The starting design is a nanobody that finds no well-defined place on its target, type-1 glutamine synthetase 1 (glnA1) from Dictyostelium discoideum. All structures and binding effects described here are inferred by computation, and none has been measured.

Target sequence, possibly a single domain of the protein: PRNSLQRAIDRLKNKFGISLKGSFEEEFYLIKKGDNNNSSVASLLNSIEKLDHGTFANYHSLDCYGDILEKITNALEEQGLPIEQLLSESGSGQFEITIDYTDIMEACDRHIIVRQTINSIASYNGYIATFIPKPFDGLVGSGCHAHLSLWDTNDSNLTPDANGECGLSLVNQFFIGGLLKHSKSLTALFNTTPNSYKRLKPFYWSGCNVSWGLDNKESFIRIPSSPFSATDGCSNFEIKTIDHTSNPYLAMAGIIHAGFDGIENSIAPPPPTSLFDQSVLNNQLIPSNFEDAIQSLKENHYLCENIGNDISNAFIHVKLAENKILKELSDDDQILKLLELF

Starting nanobody: QLQLVESGGGLVQAGGSLRLSCTASGFTYTMGWFRQGPGKEREFVASISWSGKSTYYADSVKGRFTISRDNAKNTLYLQMNSLKSEDTAVYYCAASITYYGSHLWSEGKYDYWGKGTRVTVSS

Computed backbone of the complex, before any changes:
Amino acid sequence: PRNSLQRAIDRLKNKFGISLKGSFEEEFYLIKKGDNNNSSVASLLNSIEKLDHGTFANYHSLDCYGDILEKITNALEEQGLPIEQLLSESGSGQFEITIDYTDIMEACDRHIIVRQTINSIASYNGYIATFIPKPFDGLVGSGCHAHLSLWDTNDSNLTPDANGECGLSLVNQFFIGGLLKHSKSLTALFNTTPNSYKRLKPFYWSGCNVSWGLDNKESFIRIPSSPFSATDGCSNFEIKTIDHTSNPYLAMAGIIHAGFDGIENSIAPPPPTSLFDQSVLNNQLIPSNFEDAIQSLKENHYLCENIGNDISNAFIHVKLAENKILKELSDDDQILKLLELF
Amino acid sequence: QLQLVESGGGLVQAGGSLRLSCTASGFTYTMGWFRQGPGKEREFVASISWSGKSTYYADSVKGRFTISRDNAKNTLYLQMNSLKSEDTAVYYCAASITYYGSHLWSEGKYDYWGKGTRVTVSS
């Protein structure tokens, strides 16, 4: 898979002189292990609620959060992973870490290290860190959003254009057009478990609409604005659906080949949408389950061939087998099984 | 809304000591002290991590001031020893609920600010 991403990077660079930079927003929950082992979904949820009590919260709960988060951040910094920021998402035990932007191969390598480090530090310190897309029905899901930008051979950012639609250059709009064209197939690479699709619902800000737009959290592609967007354009775009079940190298290889198709064939994206302007024509959704997503990928010979037919066939067979096993489990047993993996 | 309330300011003779306190109404990552002297820009004094193990000091106060925190009381402290007339300022408590990987001395990294407490060092 890493070699497949390298071929995609080279293909984009050789044909168009474009390279991709990016970073991942790593969302996860921290769950304190109890004396009685956290062996049920209800006990896991109860452990989160105890840590997230508000004003007048137990000193030990507050101290435990600060201590474990500092250990995680120190470990990442010592490994040379410059943390851009770490956020508490809701006071529900969910956190988000973002590492500084870099070349996309390095960003994918960093993603692997970030997950391994968080899991190891949490485990050593009596916590469970989980990246499961939707571990708890009543709580917000966890994504792995990718922020991406296109750069030329002179290391100049090609993404912004203050006069372009949503502040984007024409080449970046074509890249997005390709992403939207292939969005249903890309979903198989981004969201590889039955649990992934519990997160991918309308109005969950998961990005399941096949659309794009400025600050549109319901769109597959969100264009983040800044105070300088009107003057300088928008410096990057965000793919919202990706979760931690994805292989980052395959997911990014798919993204590059889809965007390449958009540029090569001048595929204009549809008109952008706003957060609450979801007309019938723009209300297409990505697949609502893995079986439909993987079927779209199987039929997408362009992506499969460019990723590599042997790699694509292996991915499809392995993930179908894994999904069959997971679907035989109850919802709670799926969560407990996934906890071992994510 | 997170609230920060400073106390402990006052008048002290040069060479003396004073201890400032700041009570926070909720969880914080980094807390710090800034100060603004007469006719000057606000400047960084010291910062401390949630655990208390990572501290940073401006060169002008290193060795004389000690920052600490008591998370059971949600309270930040600044022990100021060997005070000089140049330490005369309004001292502000600041806190961040976001961890940032750099620039702990930058005002932009702090989300919440107290109203300040005045320290006057007489010669």

Residues are numbered sequentially along each chain, not by an antibody scheme, and every substitution is in the binder.

## Positions 27, 51 and 54

What happens with Phe27 to Trp, Ser51 to Asn and Ser54 to Arg?

Prediction: The variant fares as poorly as the starting design, which is retained. The larger side chains leave the nanobody without a reliable pose, so there are no contacts to interpret.

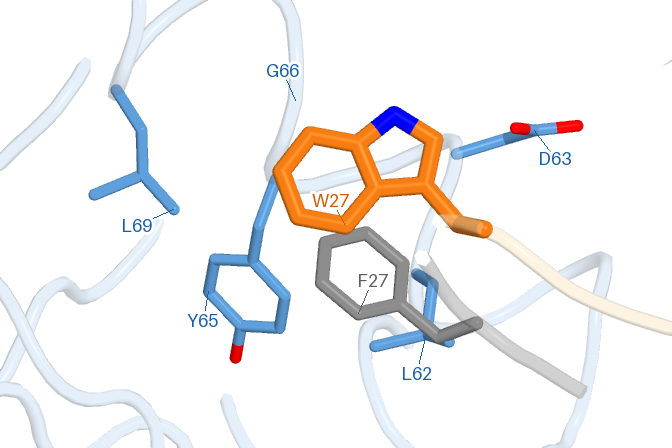
Phe27 to Trp, with the old side chain in gray, the new one in orange, and target Leu62, Asp63, Tyr65, Gly66 and Leu69 in blue. Dashes in these pictures mark polar contacts in a single prediction; the text goes by what most predictions agree on, which may be fewer bonds.

## Position 47

Does Ser47 to Tyr make a difference?

Prediction: It is expected neither to help nor to hurt, and is dropped. The nanobody's placement is uncertain with either residue.

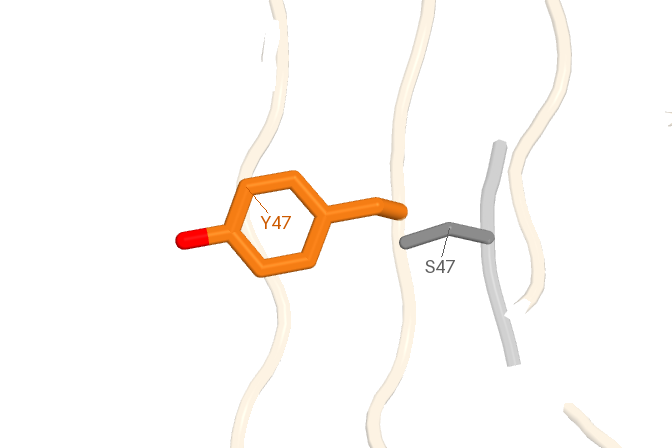
Ser47 to Tyr, with no target residue close enough to draw.

## Positions 29 and 102

How do Tyr29 to Trp and Ser102 to Arg fare together?

Prediction: They are predicted to stabilize the complex greatly, and both are carried forward. The nanobody now has a defined pose, with Trp29 against target Leu62, Leu69 and Leu86, and Arg102 in a salt bridge with target Asp100. A broad indole ring plausibly suits this leucine patch, though the variant does not separate the two effects.

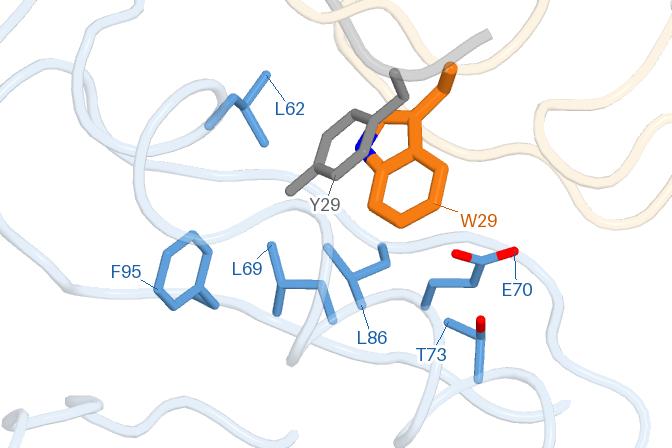
Tyr29 to Trp, among target Leu62, Leu69, Glu70, Thr73, Leu86 and Phe95.

## Positions 27, 50, 53, 98 and 109

What follows from combining Phe27 to Tyr, Trp50 to Arg, Lys53 to Gly, Thr98 to Val and Lys109 to Asp?

Prediction: The modelled interaction gets much stronger, and all five join the best design so far. Binder Trp50 lay against target Glu70 and hydrogen-bonded to it, whereas Arg50 meets that acid with a positive charge and forms a salt bridge. Tyr27 keeps the phenylalanine's packing against target Leu62 and Gly66 and its backbone hydrogen bond to Asp63. It adds a backbone bond to target Tyr59, plus hydrogen bonds to Glu70 and the Gly66 backbone.

Val98 rests on target Leu87 as threonine did, while binder positions 53 and 109 have no lasting contact before or after. Elsewhere, binder Ile97 gains packing against target Tyr59, and Arg102 loses its salt bridge. The new charge pair may contribute, but no single substitution can be credited.

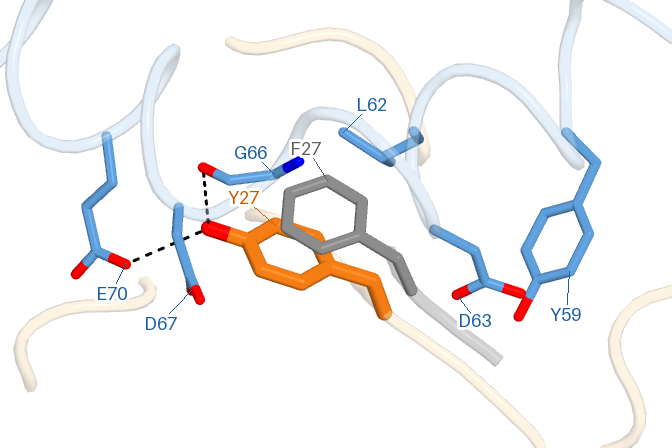
Phe27 to Tyr, beside target Tyr59, Leu62, Asp63, Gly66, Asp67 and Glu70.

## Position 29

What does Trp29 to Leu do?

Prediction: This variant is predicted to bind far worse, so Trp29 stays. The tryptophan covers target Leu62, Leu69 and Glu70, and with leucine the nanobody no longer has a dependable pose. Being hydrophobic is apparently not enough here, and the ring's size and flat shape probably matter.

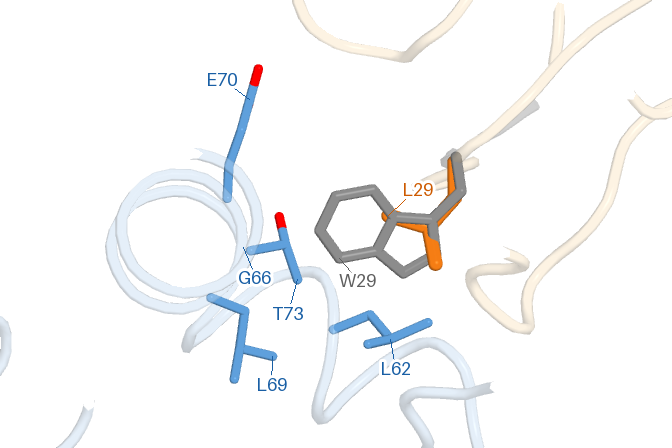
Trp29 to Leu, near target Leu62, Gly66, Leu69, Glu70 and Thr73.

## Positions 49 and 105

What is the effect of Ser49 to Thr with Trp105 to Tyr?

Prediction: The pair is expected to help slightly, and both are kept. Neither position touches the target consistently, before or after, and binder Gly26 loses a backbone hydrogen bond to target Tyr59. The contacts do not explain the small gain.

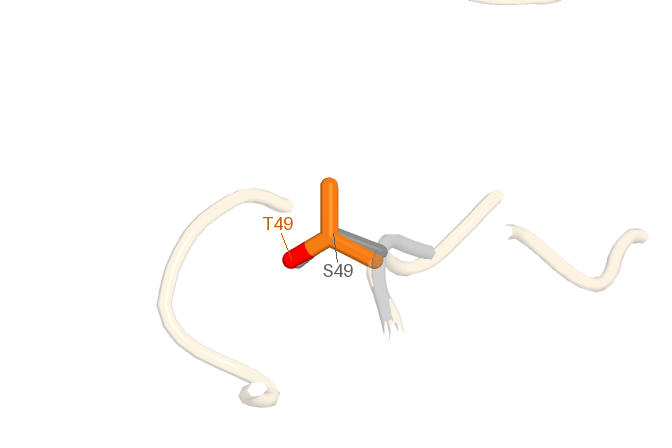
Ser49 to Thr, with no target residue near enough to show.

## Positions 27 and 54

How does the design respond to Tyr27 to Phe and Ser54 to Tyr?

Prediction: The modelled interaction is about as strong as before, and neither is adopted. Phe27 gives up the hydroxyl's hydrogen bonds to target Gly66 and Glu70, but keeps the backbone bonds and packs against Leu62, Gly66 and Glu70. Binder position 54 makes no stable contact either way. This suggests that the hydroxyl at 27 adds little.

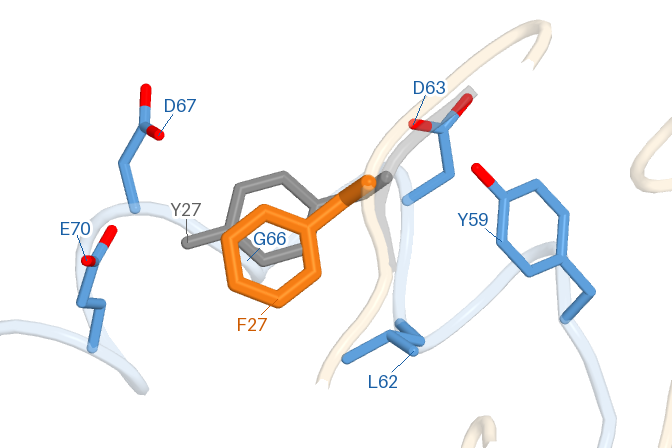
Tyr27 to Phe, with target Tyr59, Leu62, Asp63, Gly66, Asp67 and Glu70.

## Position 100

What comes of Tyr100 to Arg?

Prediction: It is predicted to destabilize the complex, and tyrosine remains. Binder Tyr100 lies against target Gln85, while arginine only grazes Ile83, Glu84 and Gln85, forming no salt bridge with the nearby acid. Binder Gly101 also loses its backbone bond to target Glu84.

New contacts from binder Gln1 and Gly26 to target Tyr59, and from binder Tyr99 to target Glu77, evidently do not compensate. The ring may help seat this loop along the target's strand.

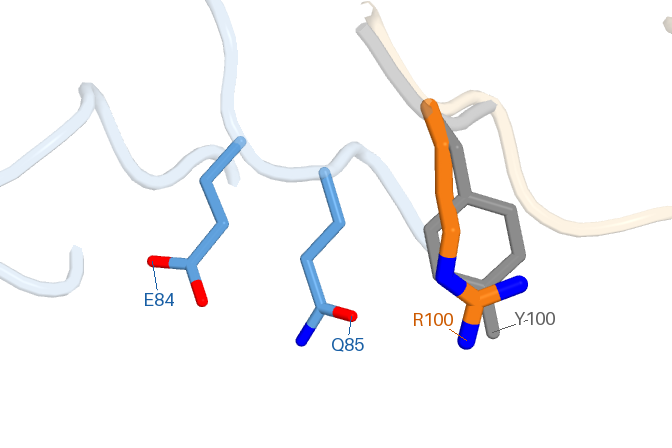
Tyr100 to Arg, next to target Glu84 and Gln85.

## Position 101

Does Gly101 to Ser change anything?

Prediction: By the score it is about level with the best design so far, so glycine stays. Gly101 pairs backbone to backbone with target Ile83 and Glu84. Serine loses the Glu84 bond, but hydrogen-bonds to target Glu77 and the Ile83 backbone and packs against Pro82 and Ile83. Binder Val98 gains packing on target Gln85, and binder Tyr99 trades packing on Leu86 for Glu77. Gains and losses seem to cancel.

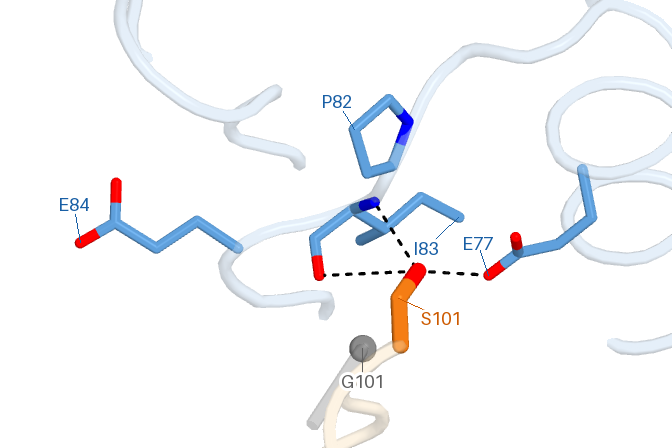
Gly101 to Ser, beside target Glu77, Pro82, Ile83 and Glu84.

## Positions 27 and 101

What if Tyr27 to Phe accompanies Gly101 to Ser?

Prediction: The variant is predicted to bind about as well as the best design so far, which stands. Serine makes the same trades as it did alone, and Phe27 lacks the hydroxyl's bonds to target Gly66 and Glu70. Since serine alone was also neutral, those bonds again look dispensable.

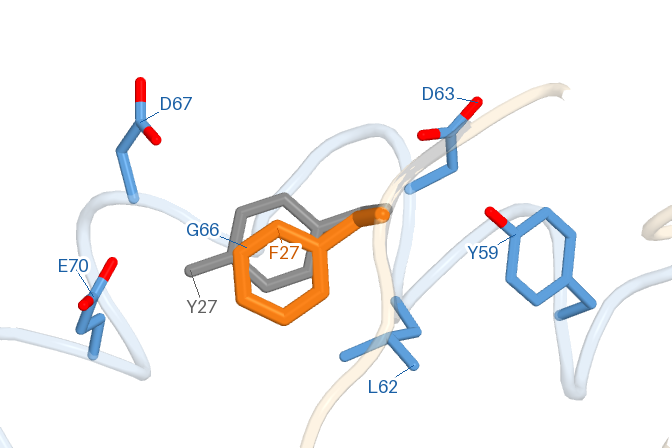
Tyr27 to Phe, near target Tyr59, Leu62, Asp63, Gly66, Asp67 and Glu70.

## Positions 27 and 51

How does Tyr27 to Phe fare alongside Ser51 to Gln?

Prediction: This variant is superior by the score, and both substitutions are carried forward. Binder Ser51 had no persistent contact. Gln51 packs against target Glu70 and Asn74, and hydrogen-bonds to Thr73, Asn74 and the Glu70 backbone. Phe27 retains the ring packing and backbone bonds. Because it looked neutral earlier, the likelier source of the gain is glutamine, whose longer side chain carries an amide to the helix's polar groups.

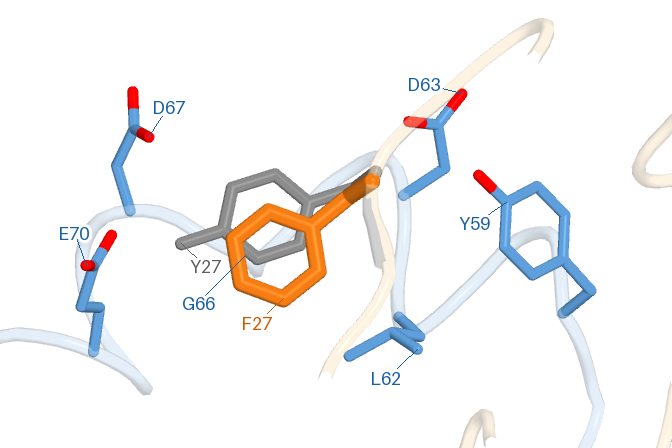
Tyr27 to Phe, shown with target Tyr59, Leu62, Asp63, Gly66, Asp67 and Glu70.

## Position 100 again

What does Tyr100 to Gln bring?

Prediction: The modelled interaction gets weaker, and Tyr100 is retained. Glutamine only brushes target Glu84 and Gln85, where the ring had packed against Gln85. Binder Val98 picks up contact with Gln85, seemingly too little to make up the loss. With arginine also inferior, the site appears to prefer a ring to a flexible polar chain.

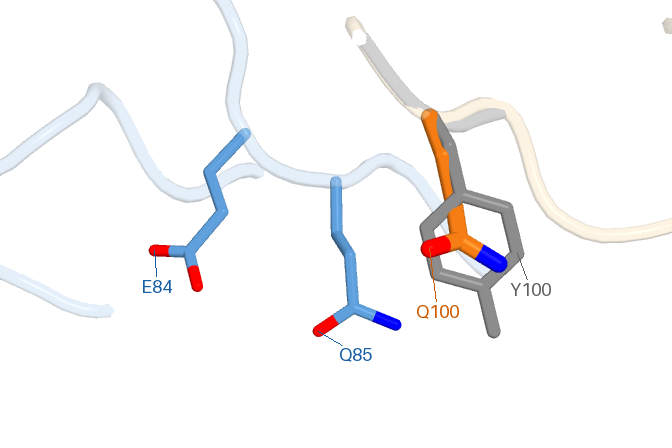
Tyr100 to Gln, next to target Glu84 and Gln85.

## Positions 27, 97 and 100

What results from Phe27 to Pro, Ile97 to Leu and Tyr100 to Arg?

Prediction: Together they are expected to hurt badly, and none is kept. Pro27 touches target Leu62 and Asp63 but loses the Gly66 packing and the backbone bonds to Tyr59 and Asp63, plausibly because proline lacks an amide hydrogen and constrains the chain. Leu97 contacts target Asn58 and Tyr59, where isoleucine contacted Tyr59 and Leu62.

Arg100 replaces packing on target Gln85 with a hydrogen bond, and binder Gly101 again loses its bond to Glu84. Binder Ser25 gains a backbone bond to target Tyr59, and Trp29 reaches target Leu86. Arginine was unfavorable alone, but each substitution's share of this larger loss is unknown.

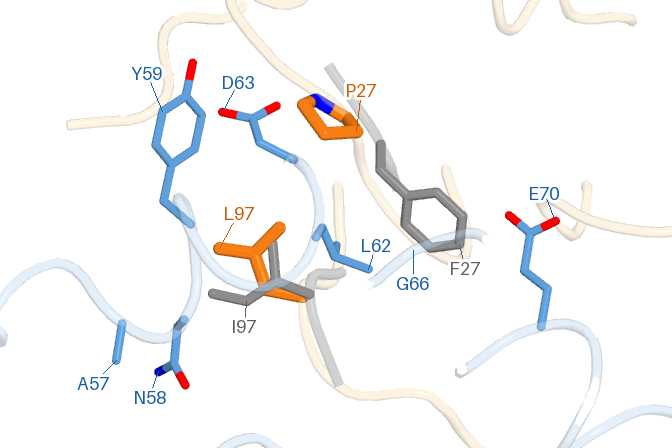
Phe27 to Pro and Ile97 to Leu, with target residues including Asn58, Tyr59, Leu62, Asp63 and Gly66.

## Positions 49 and 54

Where do Thr49 to Ser and Ser54 to Tyr leave the design?

Prediction: The computed stability hardly moves, and neither is adopted. Both positions lack steady target contacts before and after. Binder Gln51 gains a hydrogen bond to target Glu70 and loses packing on Asn74, apparently an even exchange.

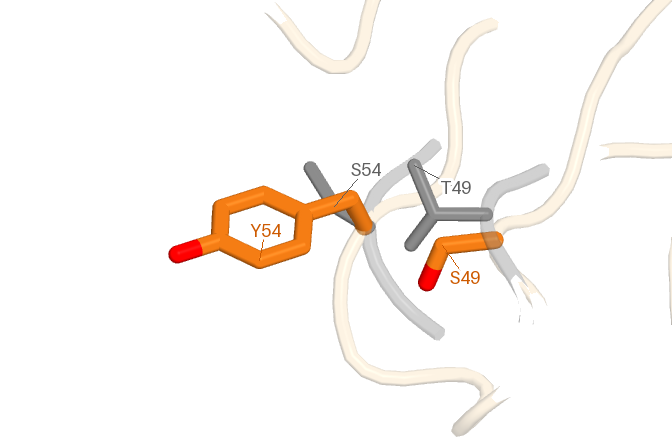
Thr49 to Ser and Ser54 to Tyr, with no target residue close enough to draw.

## The resulting design

The best design overall is the variant that introduces Tyr27 to Phe with Ser51 to Gln. It has a confidently modelled interface and is predicted to bind far better than the start. It carries Trp29, Thr49, Arg50, Gln51, Gly53, Val98, Arg102, Tyr105 and Asp109, with position 27 back at its original phenylalanine.

Final nanobody: QLQLVESGGGLVQAGGSLRLSCTASGFTWTMGWFRQGPGKEREFVASITRQGGSTYYADSVKGRFTISRDNAKNTLYLQMNSLKSEDTAVYYCAASIVYYGRHLYSEGDYDYWGKGTRVTVSS

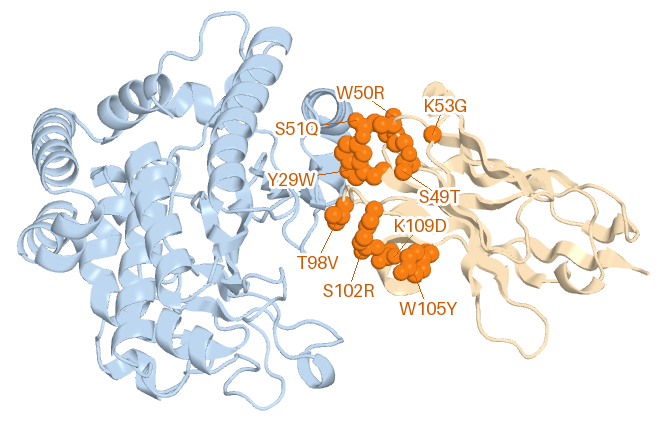
The whole final complex, with the target in pale blue, the binder in pale orange and the side chains that differ from the start as orange spheres.

## What does this target want from a binder?

Along the target's helical surface, the predictions favor a large aromatic at binder position 29, with tryptophan covering target Leu62, Leu69 and Glu70. Binder position 27 accepts Phe or Tyr, with backbone bonds to target Tyr59 and Asp63, while the binder's aliphatic Leu2 and Ile97 also lean on Tyr59. For the polar stretch, the favored design pairs binder Arg50 with target Glu70 and extends Gln51 to target Thr73 and Asn74.

Along the target's strand, the predictions favor a loop that pairs backbone to backbone, binder Tyr99 with target Leu86 and binder Gly101 with target Ile83 and Glu84. Tyr99 also packs against target Thr73, Ile83 and Leu86 and hydrogen-bonds to Glu77. Binder Val98 covers target Leu87, the Tyr100 ring covers target Gln85, and serine is tolerated at 101.

The predictions argue against shrinking Trp29 to leucine, against Arg or Gln at binder position 100 and, less certainly, against proline at 27. Variants at binder positions 49, 54 and 105, which make no steady contact, change predicted binding little.